# Tuning a minibinder against a Rhodothermaceae nucleotidyltransferase family protein

The target is a nucleotidyltransferase family protein from Rhodothermaceae.

Target sequence: MPTHNSITGMPRLQPEVQHALAFTRQWLQRAYGERLHHLILYGSQARGEAHAESDVDLILVLQGPVDIATELKRLTVLKLELLDRFGRYVSFQPVDVHTFQDTSHPFFRNVHAEGISLL

Starting binder sequence: MEDKDIEKYVEKLYKLSKIFKDPEEQKKVYKVFVDILDVYKGEDNKIIKKILKKKDPDLFKAVIKYKNLKDIKKFIKKYLN

Every structure and binding outcome described here is computed, not measured.

## The binder's helices near target Leu80

The first trial is Ile36→His, in the binder's second helix, where isoleucine only grazes target Thr76. For this variant, the interface is predicted to be far worse than in the starting design, which remains the reference. No reliable pose emerges. A polar ring may fit poorly here, though the faint original contact does not explain so large a loss.

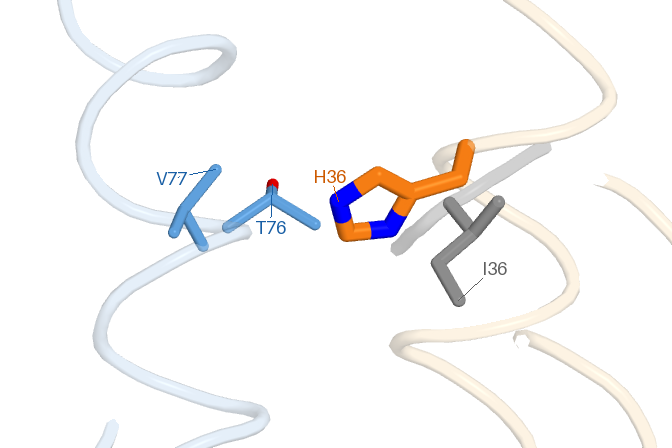
Ile36→His laid onto the earlier pose near target Thr76 and Val77, with the old side chain gray, the new one orange and target residues blue. Throughout, dashed lines are the polar contacts of just the one model drawn; the discussion ignores those that don't recur across predictions.

In the same helix, Val32→Met replaces a side chain resting on target Leu80, Leu83 and Tyr89. Against the reference, it is predicted to make a far better binder, and it becomes the new reference. Methionine keeps those contacts and adds target Lys79. Binder Tyr9 and Ile36 now pack on target Thr76, and binder Tyr40 on target Lys73, while binder Lys12 leaves target Leu80. The longer, flexible side chain probably fills this hydrophobic patch more fully.

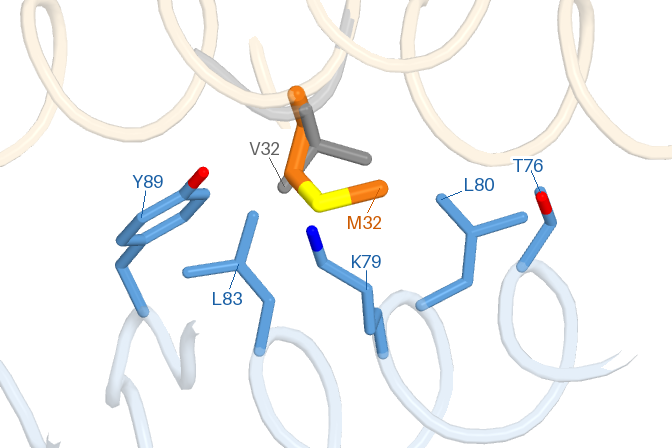
Val32→Met with target Thr76, Lys79, Leu80, Leu83 and Tyr89.

Leu16→Ile alters a first-helix residue lying against target Leu83 and Asp84. The variant is expected to bind about as well as the reference and is not kept. Isoleucine touches the same residues, suggesting that either branching pattern fits.

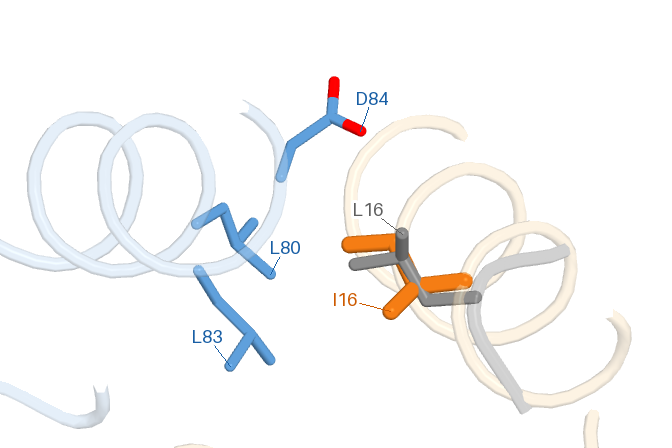
Leu16→Ile with target Leu80, Leu83 and Asp84.

Tyr9→His changes a first-helix ring that covers target Thr76, Val77 and Leu80. The prediction is no real difference, so tyrosine stays. Histidine covers the same surface, so a smaller ring seems sufficient.

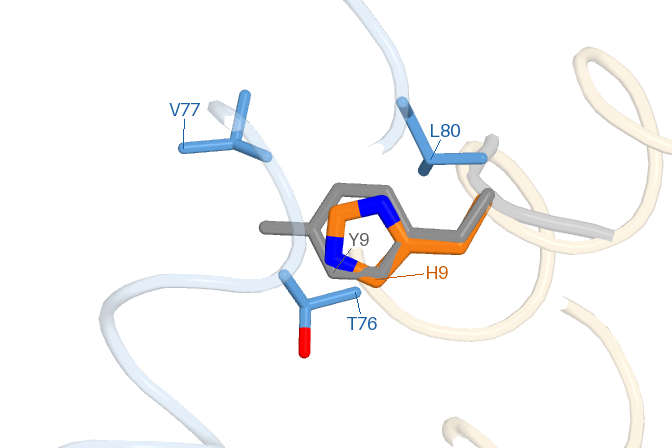
Tyr9→His with target Thr76, Val77 and Leu80.

One turn along, Leu13→Val shortens another of the binder's contacts with target Leu80. The modelled interface is far worse, and the mutation is dropped. Valine hardly reaches Leu80, while binder Met32 loses target Tyr89 and binder Ile36 loses target Thr76. Leucine's reach appears to support the packing of the neighboring helix too.

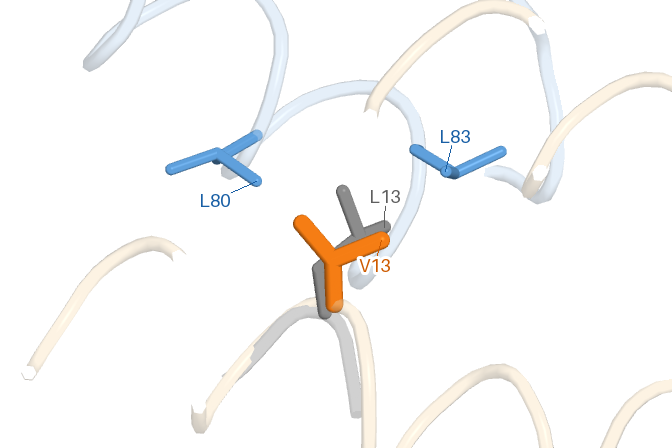
Leu13→Val with target Leu80 and Leu83.

## Toward target Lys73 and Leu83

Glu2→Asp/Phe20→Ile changes a first-helix salt bridge to target Lys73 and a loop contact with target Leu83. The pair is predicted to leave a poorer binder than the reference and is set aside. Neither new residue holds a steady target contact. Both may be too short, but their effects cannot be separated.

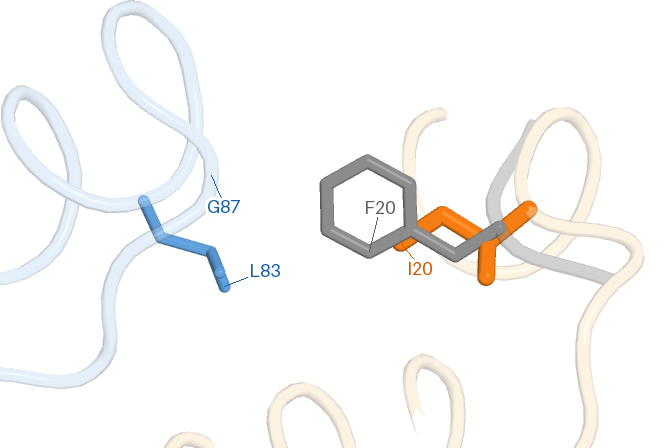
Phe20→Ile with target Leu83 and Gly87.

Phe20→Met changes only the loop residue that meets target Leu83. This variant is computed to bind about as well, leaving the reference unchanged. Methionine retains the contact that isoleucine lacked, so reach may matter more than aromaticity.

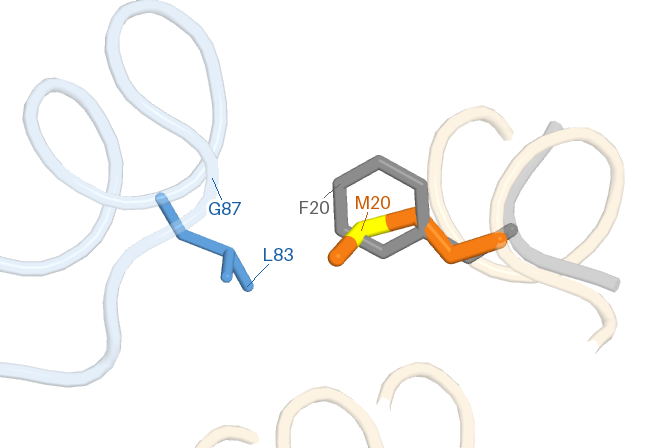
Phe20→Met with target Leu83 and Gly87.

Val39→Gln replaces a second-helix residue nestled against target Leu72 and Lys73. Predicted binding is far worse, so valine stays. The pose shifts, glutamine keeps only Leu72, and binder Tyr9 loses target Val77. A longer, polar side chain probably suits this nonpolar contact poorly.

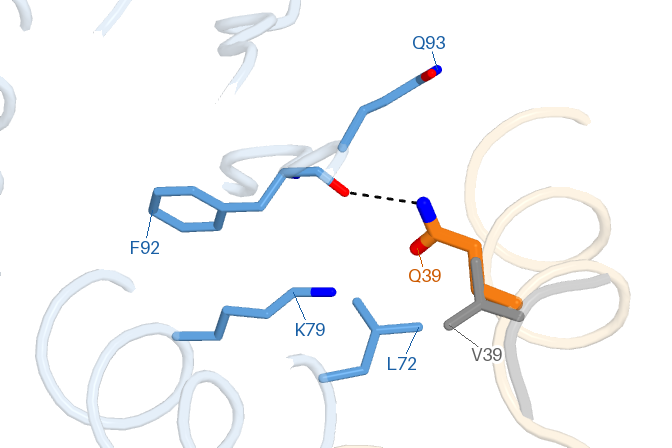
Val39→Gln, with the old binder laid onto the new pose, near target Leu72, Lys79, Phe92 and Gln93.

## The rim and the positions behind it

Asp5→Glu/Asp44→Gly alters residues in the binder's first and third helices, neither in steady contact with the target. The interface is predicted to be better, and both mutations join Met32 in the reference. The new residues also make no lasting target contact. Elsewhere, binder Tyr40 gains a hydrogen bond to the backbone of target Lys73, while binder Met32 loses target Leu83 and binder Ile36 loses target Thr76. These changes do not clearly explain the gain, and neither mutation can be credited alone.

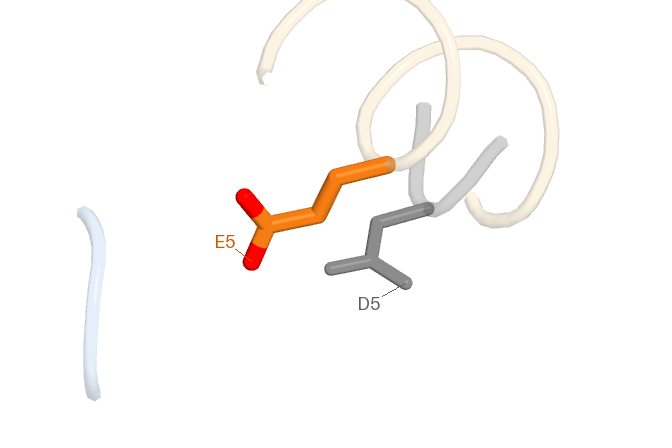
Asp5→Glu, with no target residue close enough to be drawn.

Leu16→Ile/Phe20→Met combines two earlier mutations, at binder residues that both touch target Leu83, with Leu16 also meeting target Asp84. Against the new reference, predicted binding is essentially unchanged, and the pair is not adopted. The contacts persist, suggesting that this edge tolerates both hydrophobic swaps at once.

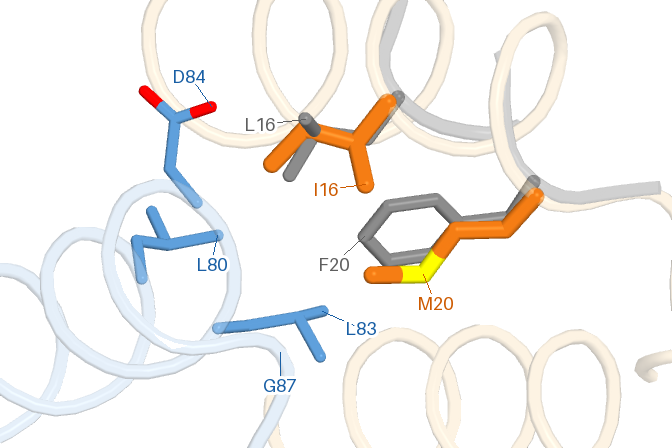
Leu16→Ile/Phe20→Met with target Leu80, Leu83, Asp84 and Gly87.

Lys70→Arg lies in the binder's fourth helix, where lysine has no steady target partner. The variant is expected to bind about as well, and the reference stands. Arginine keeps the charge and likewise finds no partner.

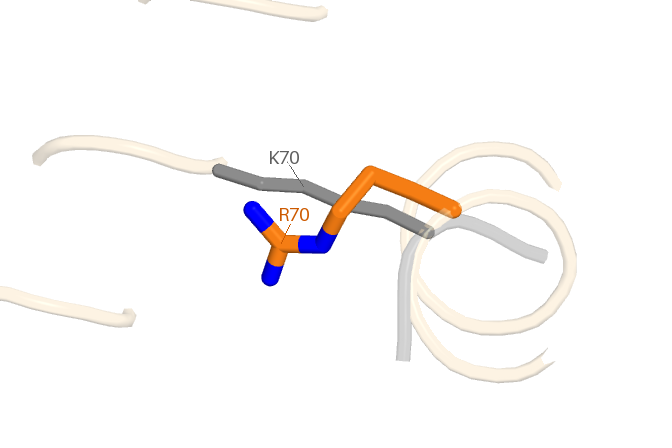
Lys70→Arg, with no target residue close enough to be drawn.

Phe20→Met/Tyr40→Phe changes the loop contact with target Leu83 and the second-helix tyrosine that packs on target Lys73 and hydrogen-bonds to its backbone. The computed outcome is much the same, so neither is kept. Methionine holds Leu83. Phenylalanine cannot make the hydrogen bond, but rests on target Lys73 and Thr76.

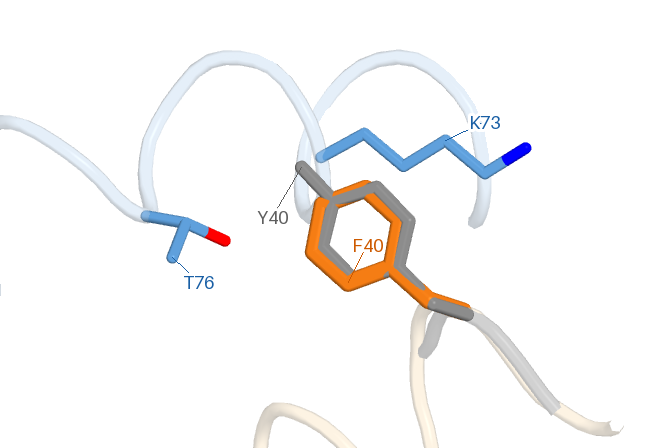
Tyr40→Phe with target Lys73 and Thr76.

Tyr40→Phe alone removes the hydroxyl from the ring that meets target Lys73. The modelled interface is about as good as the reference's, and tyrosine remains. The ring again packs on target Lys73 and Thr76, so either the hydrogen bond contributes little or the added packing offsets its loss.

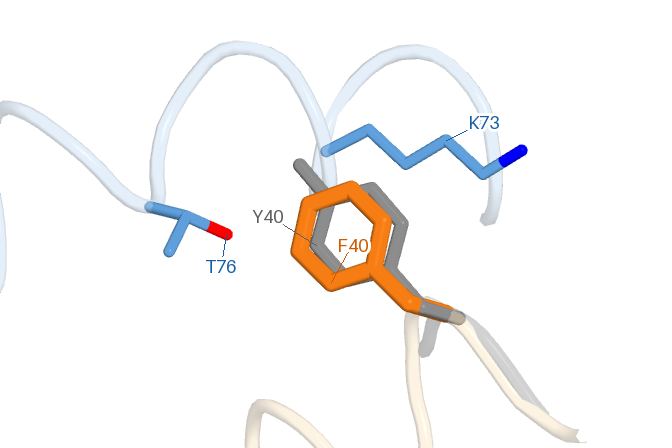
Tyr40→Phe as a single mutation, with target Lys73 and Thr76.

Tyr9→His returns on the current reference, where the tyrosine still covers target Thr76, Val77 and Leu80. It is predicted to leave binding about unchanged and is not carried forward. Histidine preserves those contacts, binder Lys12 regains target Leu80, and binder Tyr40 loses its hydrogen bond to target Lys73. That bond again looks dispensable.

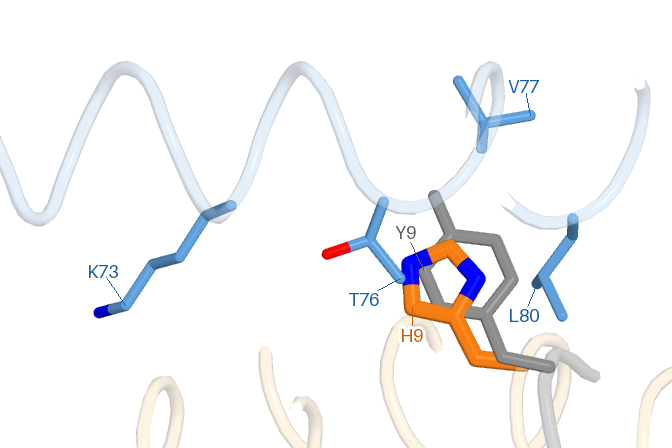
Tyr9→His with target Lys73, Thr76, Val77 and Leu80.

Glu24→Ala/Ile64→Met pairs a second-helix residue touching target Glu53 with a fourth-helix residue lacking steady target contact. The variant is computed to bind about as well and is not retained. Alanine still touches Glu53, and methionine stays out of the interface. Removing an acid beside another acid might relieve repulsion, but no benefit shows in this pair.

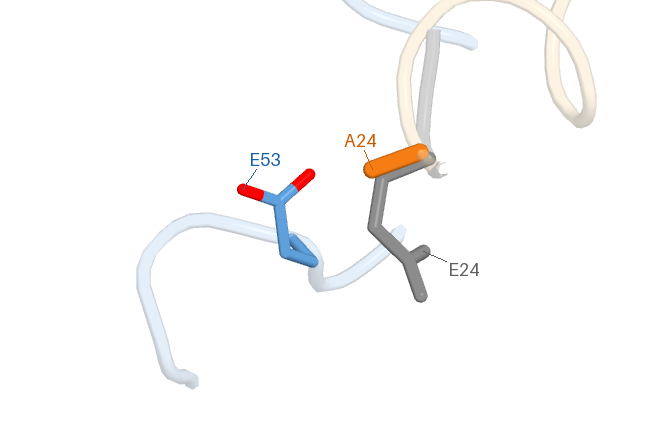
Glu24→Ala with target Glu53.

## Around target Leu80, Leu83 and Tyr89

Leu13→Gly/Lys31→Ile replaces the leucine on target Leu80 and a second-helix lysine that forms a salt bridge with target Asp55 and packs on target Tyr89. The prediction is far worse binding, so the reference stays. No dependable pose is found. Glycine removes a side chain and tends to destabilize helices, while isoleucine cannot form the salt bridge. Given the valine result, the loss of Leu13 could be enough, so the role of Lys31 is unresolved.

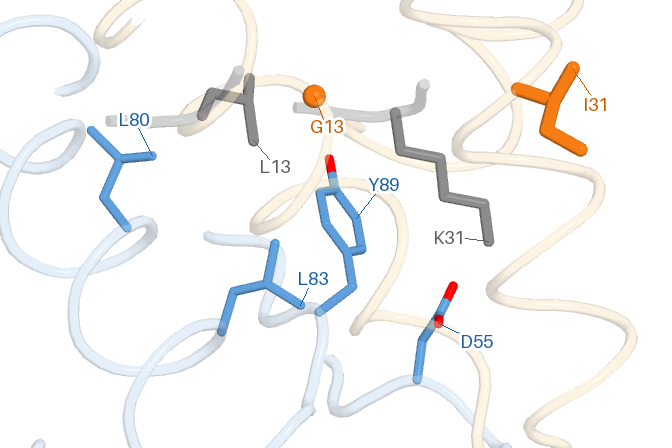
Leu13→Gly/Lys31→Ile laid onto the earlier pose, near target Asp55, Leu80, Leu83 and Tyr89.

Leu16→Ile/Leu69→Lys changes the contact with target Leu83 and Asp84, along with a fourth-helix residue that has no steady target contact. The predicted interface is about the same, and the pair is left out. Isoleucine again keeps both contacts, and the new charge appears too remote to matter.

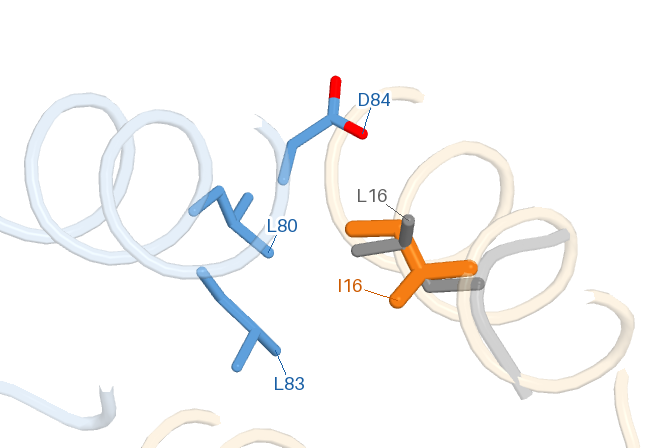
Leu16→Ile with target Leu80, Leu83 and Asp84.

Lys28→Arg/Met32→Gln alters two second-helix residues. Binder Lys28 forms a salt bridge with target Glu53, packs on target Leu83 and Tyr89, and hydrogen-bonds to the backbone of target Gly87. Binder Met32 rests on target Lys79, Leu80 and Tyr89. Together the mutations are predicted to make a far poorer binder and are not kept.

The pose shifts. Arginine hydrogen-bonds to the backbone of target Ala52 and Gly87 and keeps Tyr89, but loses the salt bridge and nears the like-charged target Arg88. Glutamine bonds to the backbone of target Lys79 and touches Leu83 and Tyr89, but leaves Leu80. Binder Glu2, Tyr9 and Leu13 lose target Lys73, Val77 and Leu80, respectively. Charge repulsion, an amide in a hydrophobic patch, or both could be responsible.

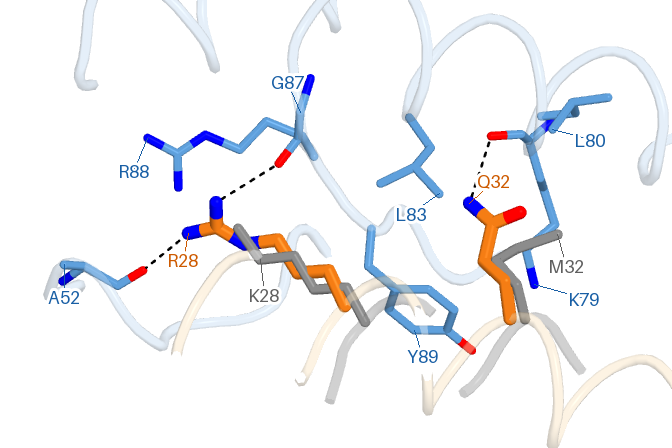
Lys28→Arg/Met32→Gln with target Ala52, Lys79, Leu80, Leu83, Gly87, Arg88 and Tyr89.

## What this target wants from a binder

The best design carries Asp5→Glu/Val32→Met/Asp44→Gly. It has a confidently modelled interface and is predicted to bind far better than the starting design.

Final binder sequence: MEDKEIEKYVEKLYKLSKIFKDPEEQKKVYKMFVDILDVYKGEGNKIIKKILKKKDPDLFKAVIKYKNLKDIKKFIKKYLN

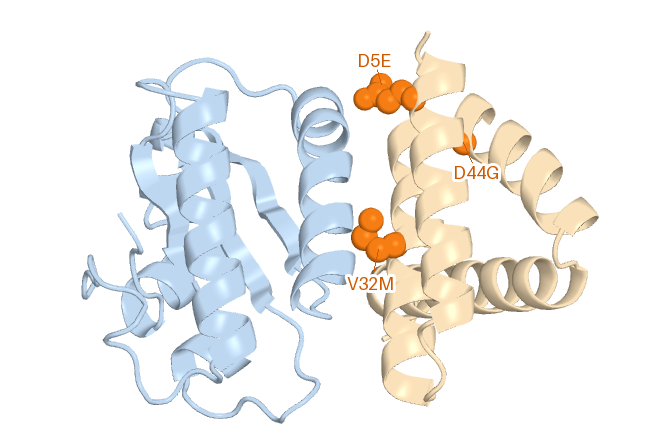
The whole final complex, with the target pale blue, the binder pale orange and the side chains that differ from the start shown as orange spheres.

The predictions favor hydrophobic side chains of suitable length on the target surface from Leu72 to Leu83 and at Tyr89. On the binder, that means methionine at position 32, leucine at 13 to reach target Leu80, and a compact valine at 39 against target Leu72 and Lys73. Other binder positions allow more choice: tyrosine or histidine at 9, leucine or isoleucine at 16, phenylalanine or methionine at 20, and tyrosine or phenylalanine at 40.

Around this patch, the model pairs binder Glu2 with target Lys73, binder Lys12 with target Glu81 and Asp84, binder Lys28 with target Glu53, binder Lys31 with target Asp55, and binder Asp35 with target Lys79. Keeping these complementary charges is prudent, although none was tested alone. Binder Glu5 and Gly44 are favored as a pair, for reasons that remain unclear.

The predictions argue against shortening binder Leu13 or placing histidine at 36 or glutamine at 39. They also disfavor combining Arg28 with Gln32, or Asp2 with Ile20, where the blame cannot be assigned to either mutation alone.